The target was the BspA family leucine-rich repeat surface protein from Campylobacter.

Target sequence: MLQSDFKGLKYWDVSNVKSMTSMFEGCENFNQDLSSWDISKVKNMDFMFENCVNFNQDLSNWDTSKVDYMHKMFRNCHKLDKSIAQKWKLDQDYLF

Starting minibinder sequence: MSERLIFEIGNYLLLEENGRWYIQNKETKRRKSGEDPEEALLKAAVYLNLTDEELRAVKERIR

This is the structural model for those sequences.
């Protein structure tokens, strides 16, 4: 997987995206800061970072209250602080 | 079966079928899809290694 485009990825305008299902699934080396993304229209984040084993970026500033689906969004994100489930008021087993 | 070619840029096609959008590499036939063109393009950038020039060109065409 080429990772060089990921430096510009945080500046990508995602404000019209409705689904990010499996967007980075299986990207084992992915670890970019996406906290600046406007996810206000995203309804589905199922498996978005599944198997991103090195991902450890803090996304707690994302307003996920309008996201309908986040099943296993962080499954196998072994380096991610699981406290984000509490910050989003979600069951840890739902996200991880 | 009724995929429409929206445009072709470089080694990539943007296709649409029944409201689902695909970015496909012409040589490898690998594709990524989404509920909108931006989702498909983001996935293609992550998995299909589009160059910055290709990304810019596709983004200009889908706006």
């Amino acid at each position: 997987m080429l990772q060089s485009d990921f430096k510009g990825l945080k500046y990508w305008d995602v404000s019209n995206v409705k689904s990010m299902t499996s967007m980075f699934e299986g990207c084992e080396n992915f670890n970019q800061d996406l906290s600046s993304w406007d996810i206000s229209k995203v309804k589905n984040m199922d498996f978005m970072f599944e198997n991103c084993v090195n991902f450890n970026q803090d996304l707690s500033n994302w307003d996920t209250s309008k996201v309908d689906y986040m099943h296993k969004m962080f499954r196998n994100c072994h380096k991610l602080d699981k406290s984000i489930a509490q910050k989003w008021k979600l069951d840890q087993d739902y996200l991880f | 079966m009724s995929e429409r070619l929206i445009f072709e840029i470089g080694n990539y096609l943007l296709l649409e079928e029944n409201g689902r959008w695909y970015i496909q590499n012409k040589e490898t036939k690998r594709r990524k899809s989404g509920e909108d063109p931006e989702e498909a393009l983001l996935k293609a950038a992550v998995y299909l290694n589009l160059t910055d020039e290709e990304l810019r060109a596709v983004k200009e065409r889908i706006r």

All structures and binding outcomes described here were computational predictions, and none was measured.

## Mutant 1: position 59

The swap p.Lys59Tyr, in the binder's second helix, was predicted to weaken binding relative to the starting design. Lys59 had only grazed target Trp12. The tyrosine mutant could not be placed reliably on the target, so contacts offered no explanation.

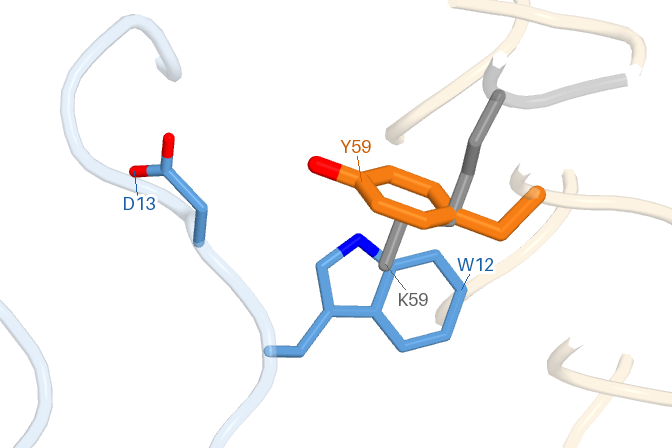
The p.Lys59Tyr swap near target Trp12 and Asp13, with the old side chain in gray, the new one in orange and target residues in blue. Here and below, any dashes link polar atoms that lie close in one sampled model; some don't hold up in repeat predictions, and the text doesn't count them.

## Mutant 2: position 47

With p.Tyr47Phe in its first helix, the design was expected to be a weaker binder. Tyr47 had hydrogen-bonded to the backbone of target Ser22, Met23 and Glu25 and rested against Met23, Phe24 and Cys27. No dependable complex emerged, but phenylalanine lacks the hydroxyl, suggesting that a ring unable to hydrogen-bond suited this loop poorly.

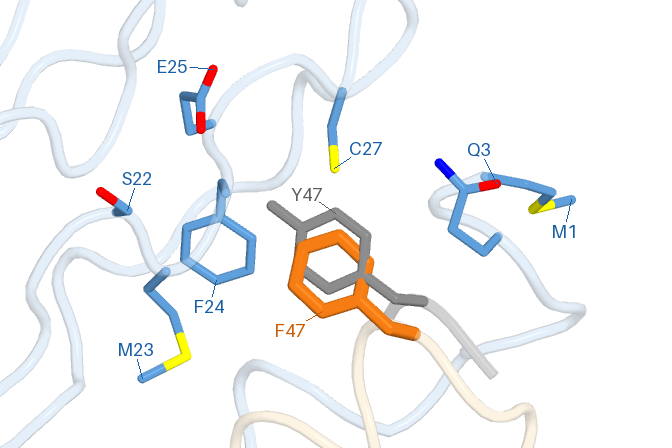
The p.Tyr47Phe swap beside target Ser22, Met23, Phe24, Glu25 and Cys27.

## Mutant 3: position 55

The second-helix mutant p.Leu55Gln was predicted to bind worse, leaving the starting design as the running best. Leu55 had lain against target Trp12. In this background a polar amide may have been a poorer partner for the indole ring, although the mutant's placement was uncertain.

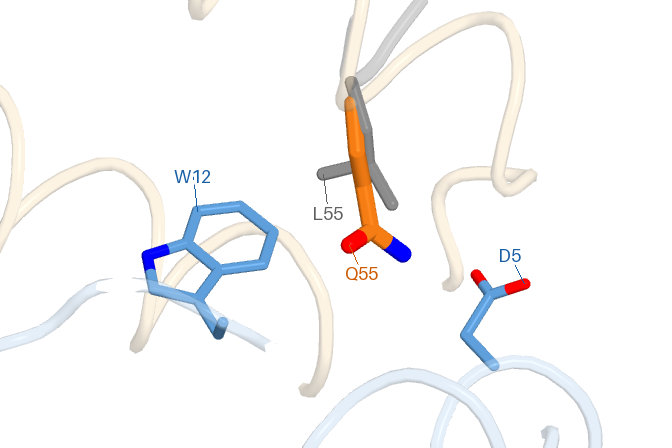
The p.Leu55Gln mutant laid onto the earlier design's pose, near target Asp5 and Trp12.

## Mutant 4: position 47

The first-helix mutant p.Tyr47His was predicted to bind more tightly and became the running best. Histidine kept the hydrogen bond to the backbone of target Met23 but gave up tyrosine's other bonds and its packing. A compact polar ring may have fitted the loop more easily, though the contacts alone did not explain the gain.

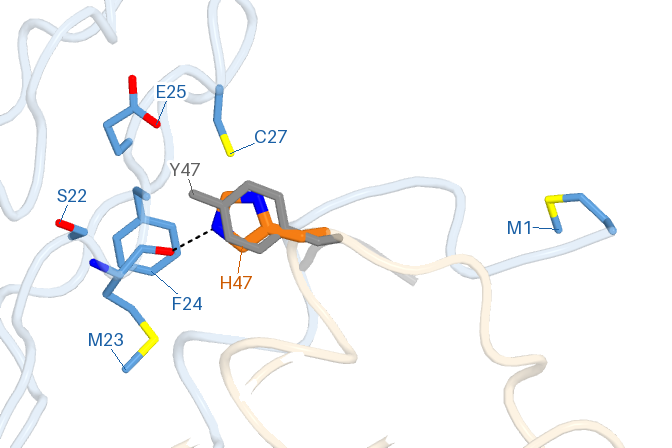
The p.Tyr47His swap beside target Ser22, Met23, Phe24, Glu25 and Cys27.

## Mutant 5: position 59

On the His47 background, p.Lys59Tyr left predicted binding about the same and was not retained. Like the lysine, Tyr59 leaned on target Trp12, and it added a hydrogen bond to the backbone of Asp13. Binder Asp36 also formed a salt bridge with target Lys18, yet these additions brought no net benefit.

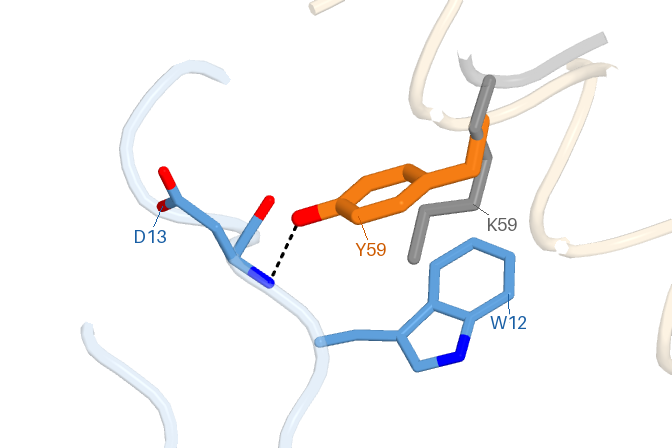
The p.Lys59Tyr swap with target Trp12 and Asp13.

## Mutant 6: positions 36, 47, 50 and 59

A mutant combining p.Asp36Ser, p.His47Arg, p.Leu50Phe and p.Lys59Trp was predicted to bind far more weakly. The binder's loop residues Asp36 and Leu50 had made only glancing contact, whereas His47 had bonded to target Met23 and Lys59 had met target Trp12. A long, charged arginine may have disrupted that bond, but without a reliable complex or separate tests, no swap could be blamed.

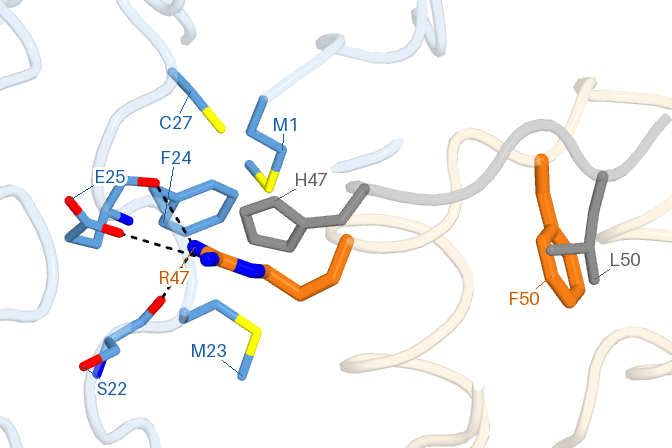
The p.His47Arg and p.Leu50Phe swaps near target Met1, Ser22 to Glu25, and Cys27.

## Mutant 7: positions 39, 41, 45 and 51

Together, p.Glu39Tyr, p.Leu41Asp, p.Ala45Ile and p.Thr51Tyr were expected to make a much weaker binder. In the binder's first helix, Glu39 had contacted target Ser19, and Leu41 and Ala45 target Trp12; the binder's loop residue Thr51 had brushed target Leu2. The new binding mode was unresolved. A carboxylate beside the tryptophan was one plausible cost.

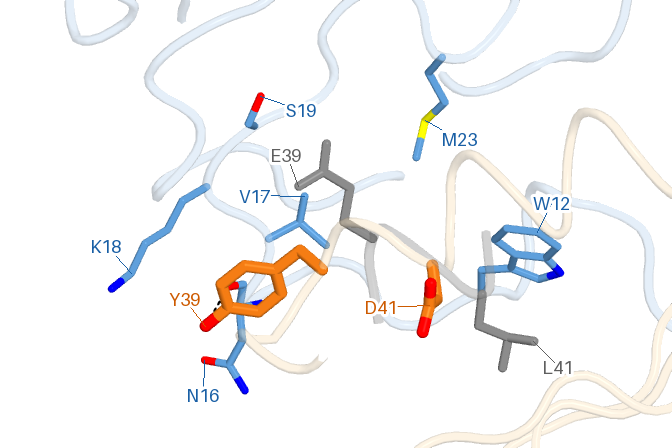
The p.Glu39Tyr and p.Leu41Asp swaps with target Trp12, Asn16 to Ser19, and Met23.

## Mutant 8: position 52

Predicted binding worsened with p.Asp52Leu, early in the second helix. Neither side chain touched the target consistently, so contacts did not account for the result. Aspartate often stabilizes the start of a helix, and that support may have been lost.

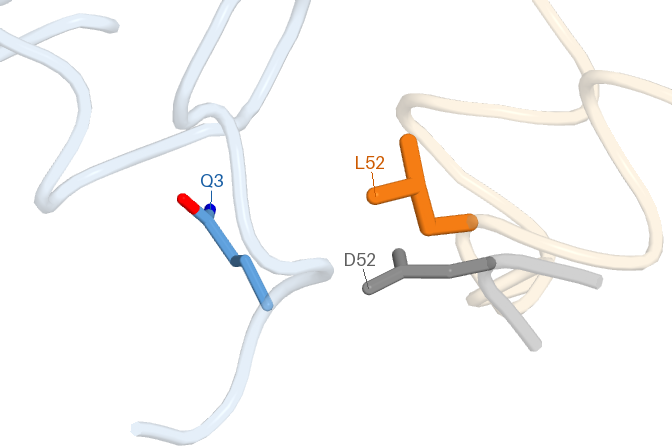
The p.Asp52Leu swap, shown with target Gln3.

## Mutant 9: position 42

The first-helix mutant p.Leu42Asn was predicted to bind far worse. Leu42 had nestled among target Trp12, Met20, Met23 and Trp37. No trustworthy arrangement was found for the mutant, but an amide in this hydrophobic cluster would probably have shed water without finding replacement hydrogen bonds.

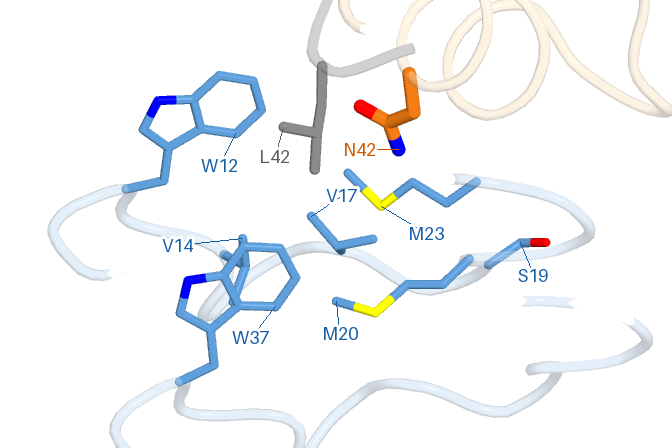
The p.Leu42Asn swap among target residues including Trp12, Met20, Met23 and Trp37.

## Mutant 10: positions 35, 42, 49 and 59

The design carrying p.Glu35Met, p.Leu42Ile, p.Asn49Gln and p.Lys59Tyr was predicted to bind more weakly than the running best. Ile42 kept target Trp12, Met23 and Trp37 but lost Met20, Tyr59 stayed on target Trp12, and binder Leu55 gained target Phe6. In the binder's loops, Met35 lost the glutamate's faint contacts and Gln49 skimmed target Met1. No single cause stood out.

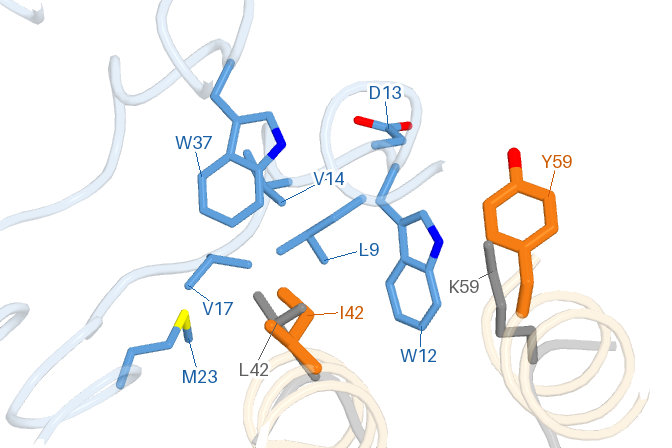
The p.Leu42Ile and p.Lys59Tyr swaps with target residues including Trp12, Asp13, Met23 and Trp37.

## Mutant 11: positions 39, 41, 46 and 49

Combining p.Glu39Ser, p.Leu41His, p.Val46Ile and p.Asn49Gln was expected to give a far weaker binder. Ile46 added target Leu9 and Met23 to valine's Phe24 contact, Gln49 reached target Met1, and binder Glu38 settled on target Asn16 and Val17. However, Ser39 scarcely reached target Ser19, while target Trp12 faced the more polar His41 and lost binder Lys59. Poorer packing there may have outweighed the additions.

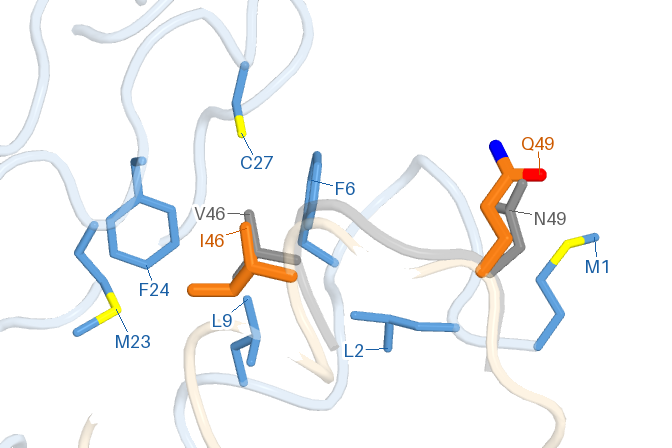
The p.Val46Ile and p.Asn49Gln swaps near target residues including Met1, Leu9, Met23 and Phe24.

## Mutant 12: position 42

With p.Leu42Ile alone, the design was predicted to bind about as well as the running best, and leucine stayed. Isoleucine held target Trp12 and Met23 but not Met20 or Trp37. Binder Ala45 left target Trp12, while binder Val46 reached target Phe6 and binder Asp36 formed a salt bridge with target Lys18. Hydrophobic character seemed to matter more here than exact shape.

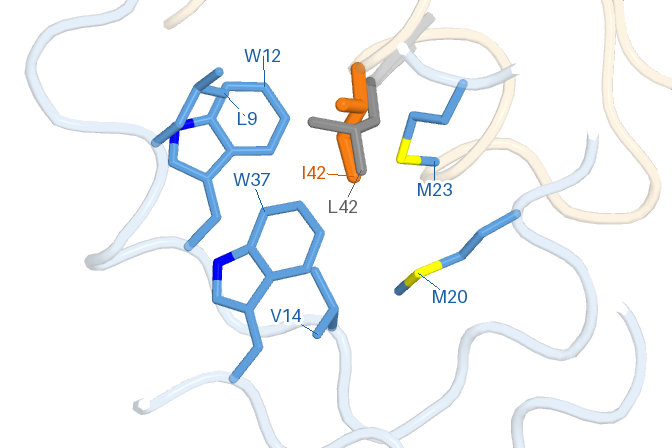
The p.Leu42Ile swap among target residues including Trp12, Met20, Met23 and Trp37.

## Mutant 13: position 55

The second-helix swap p.Leu55His weakened predicted binding. Histidine still met target Trp12, as leucine had, but binder Leu41 and Lys59 no longer did. This looser enclosure of the indole perhaps cost more than was gained as binder Glu38 reached target Asn16 and Val17, and binder Leu42 reached target Val14.

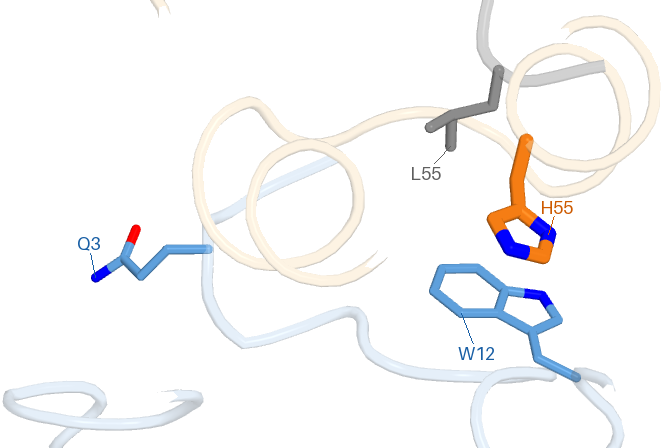
The p.Leu55His swap beside target Gln3 and Trp12.

## Mutant 14: positions 14, 36, 50 and 57

A mutant with p.Leu14Phe, p.Asp36Ser, p.Leu50Phe and p.Ala57Glu was predicted to bind worse. Binder positions 14, in the second strand, and 57, in the second helix, had no lasting target contact before or after. Ser36 lost a light touch on target Asn16 to Lys18, and Phe50 grazed target Met1 instead of Leu2 and Gln3. These marginal changes left the decline unexplained.

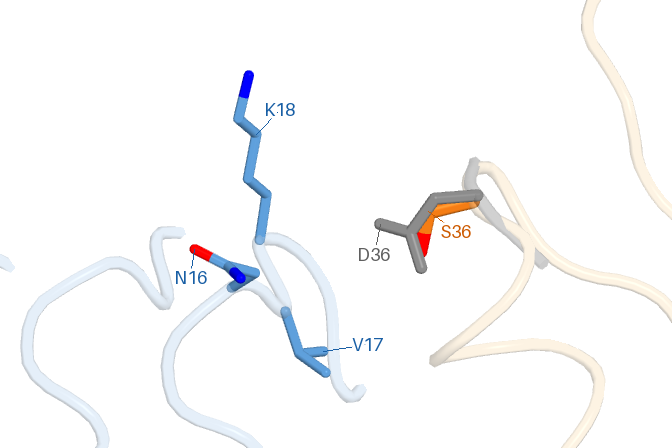
The p.Asp36Ser swap near target Asn16, Val17 and Lys18.

## Mutant 15: position 43

The first-helix swap p.Lys43Tyr was expected to yield a weaker binder, so the running best still carried only p.Tyr47His. Tyrosine preserved packing against target Met23 but lost lysine's hydrogen bond to the Thr21 backbone, and binder Lys59 slipped off target Trp12. Lysine probably suited the site by pairing a nonpolar stem with a flexible donor tip.

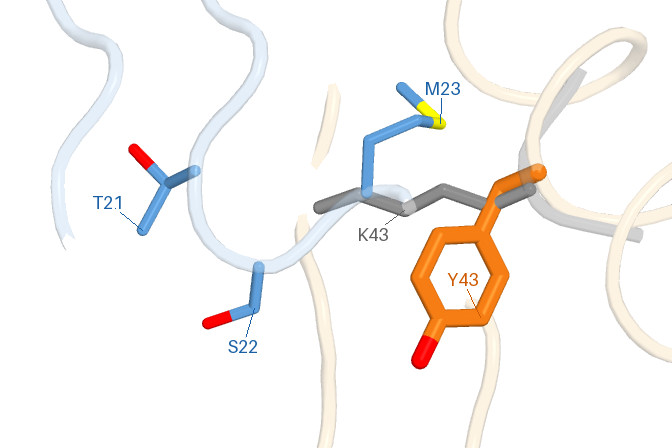
The p.Lys43Tyr swap beside target Thr21, Ser22 and Met23.

## Mutant 16: positions 38, 42, 55 and 59

A mutant combining p.Glu38Met, p.Leu42Val, p.Leu55Gln and p.Lys59Tyr was predicted to bind far more tightly and became the running best. The binder shifted on the target. Where Glu38 had only brushed target Val17, the nonpolar Met38 lay against both Val14 and Val17. Val42 kept target Trp12 and Met23, exchanging Met20 and Trp37 for Phe24. Gln55 and Tyr59 each added target Phe6 to their Trp12 contact, and Tyr59 hydrogen-bonded to the backbone of target Asp13.

Elsewhere, binder Asp36, Glu39 and Val46 gained target Val17, Met23 and Cys27, respectively, while binder Ala45 left target Trp12. Neither p.Leu55Gln nor p.Lys59Tyr had helped alone, so their fit may have depended on the shifted pose. The other two swaps were never isolated, and the gain could be assigned only to the set.

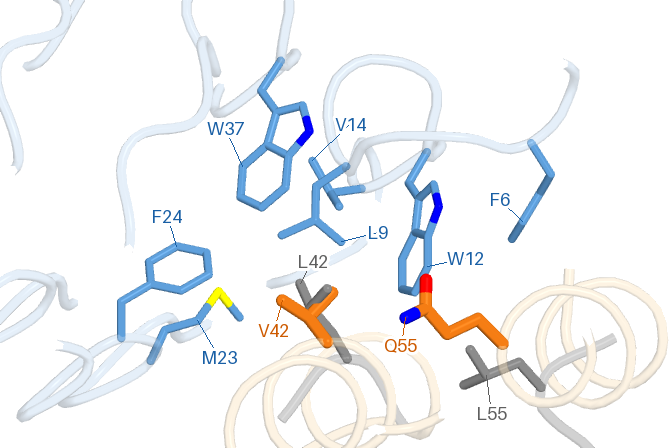
The p.Leu42Val and p.Leu55Gln swaps with target residues including Phe6, Trp12, Met23 and Phe24.

## The final design and the target's preferences

Mutant 16 was the best overall and was predicted to bind far better than the starting design, with a confidently modelled interface. It carried p.Glu38Met, p.Leu42Val, p.Tyr47His, p.Leu55Gln and p.Lys59Tyr.

Final sequence: MSERLIFEIGNYLLLEENGRWYIQNKETKRRKSGEDPMEALVKAAVHLNLTDEEQRAVYERIR

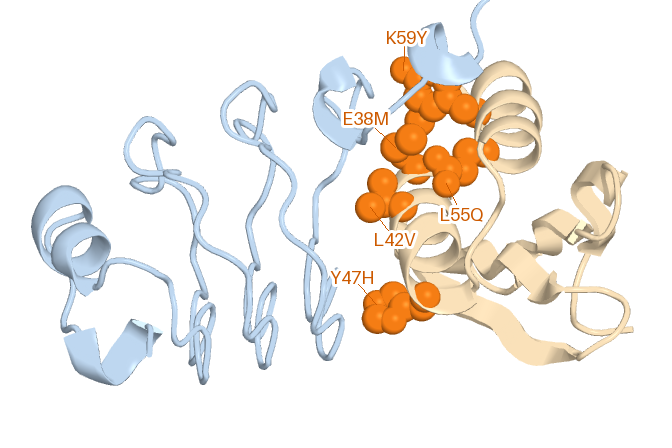
The whole final complex, with the target in pale blue, the binder in pale orange and side chains that differ from the start as orange spheres.

The predictions favored a nonpolar face on the binder's first helix, with positions 38, 41, 42 and 46 covering target Trp12, Val14, Val17, Met23, Phe24 and Cys27. Position 42 called for an aliphatic side chain, though its shape could vary. Beside this face, they favored hydrogen bonds from binder Lys43 and His47 to the backbone of target Thr21 and Met23, with binder Glu39 resting on target Ser19 and Met23. On the second helix, Gln55 and Tyr59 covered target Phe6 and Trp12, joined at Phe6 by binder Arg56, but these two swaps were favored only in combination with Met38 and Val42.

The predictions argued against a polar amide at binder position 42, tyrosine at 43, phenylalanine at 47, leucine at 52 and a lone polar swap at 55. Less certainly, since the evidence came from combined swaps, they also disfavored a charged or polar side chain at position 41, against target Trp12.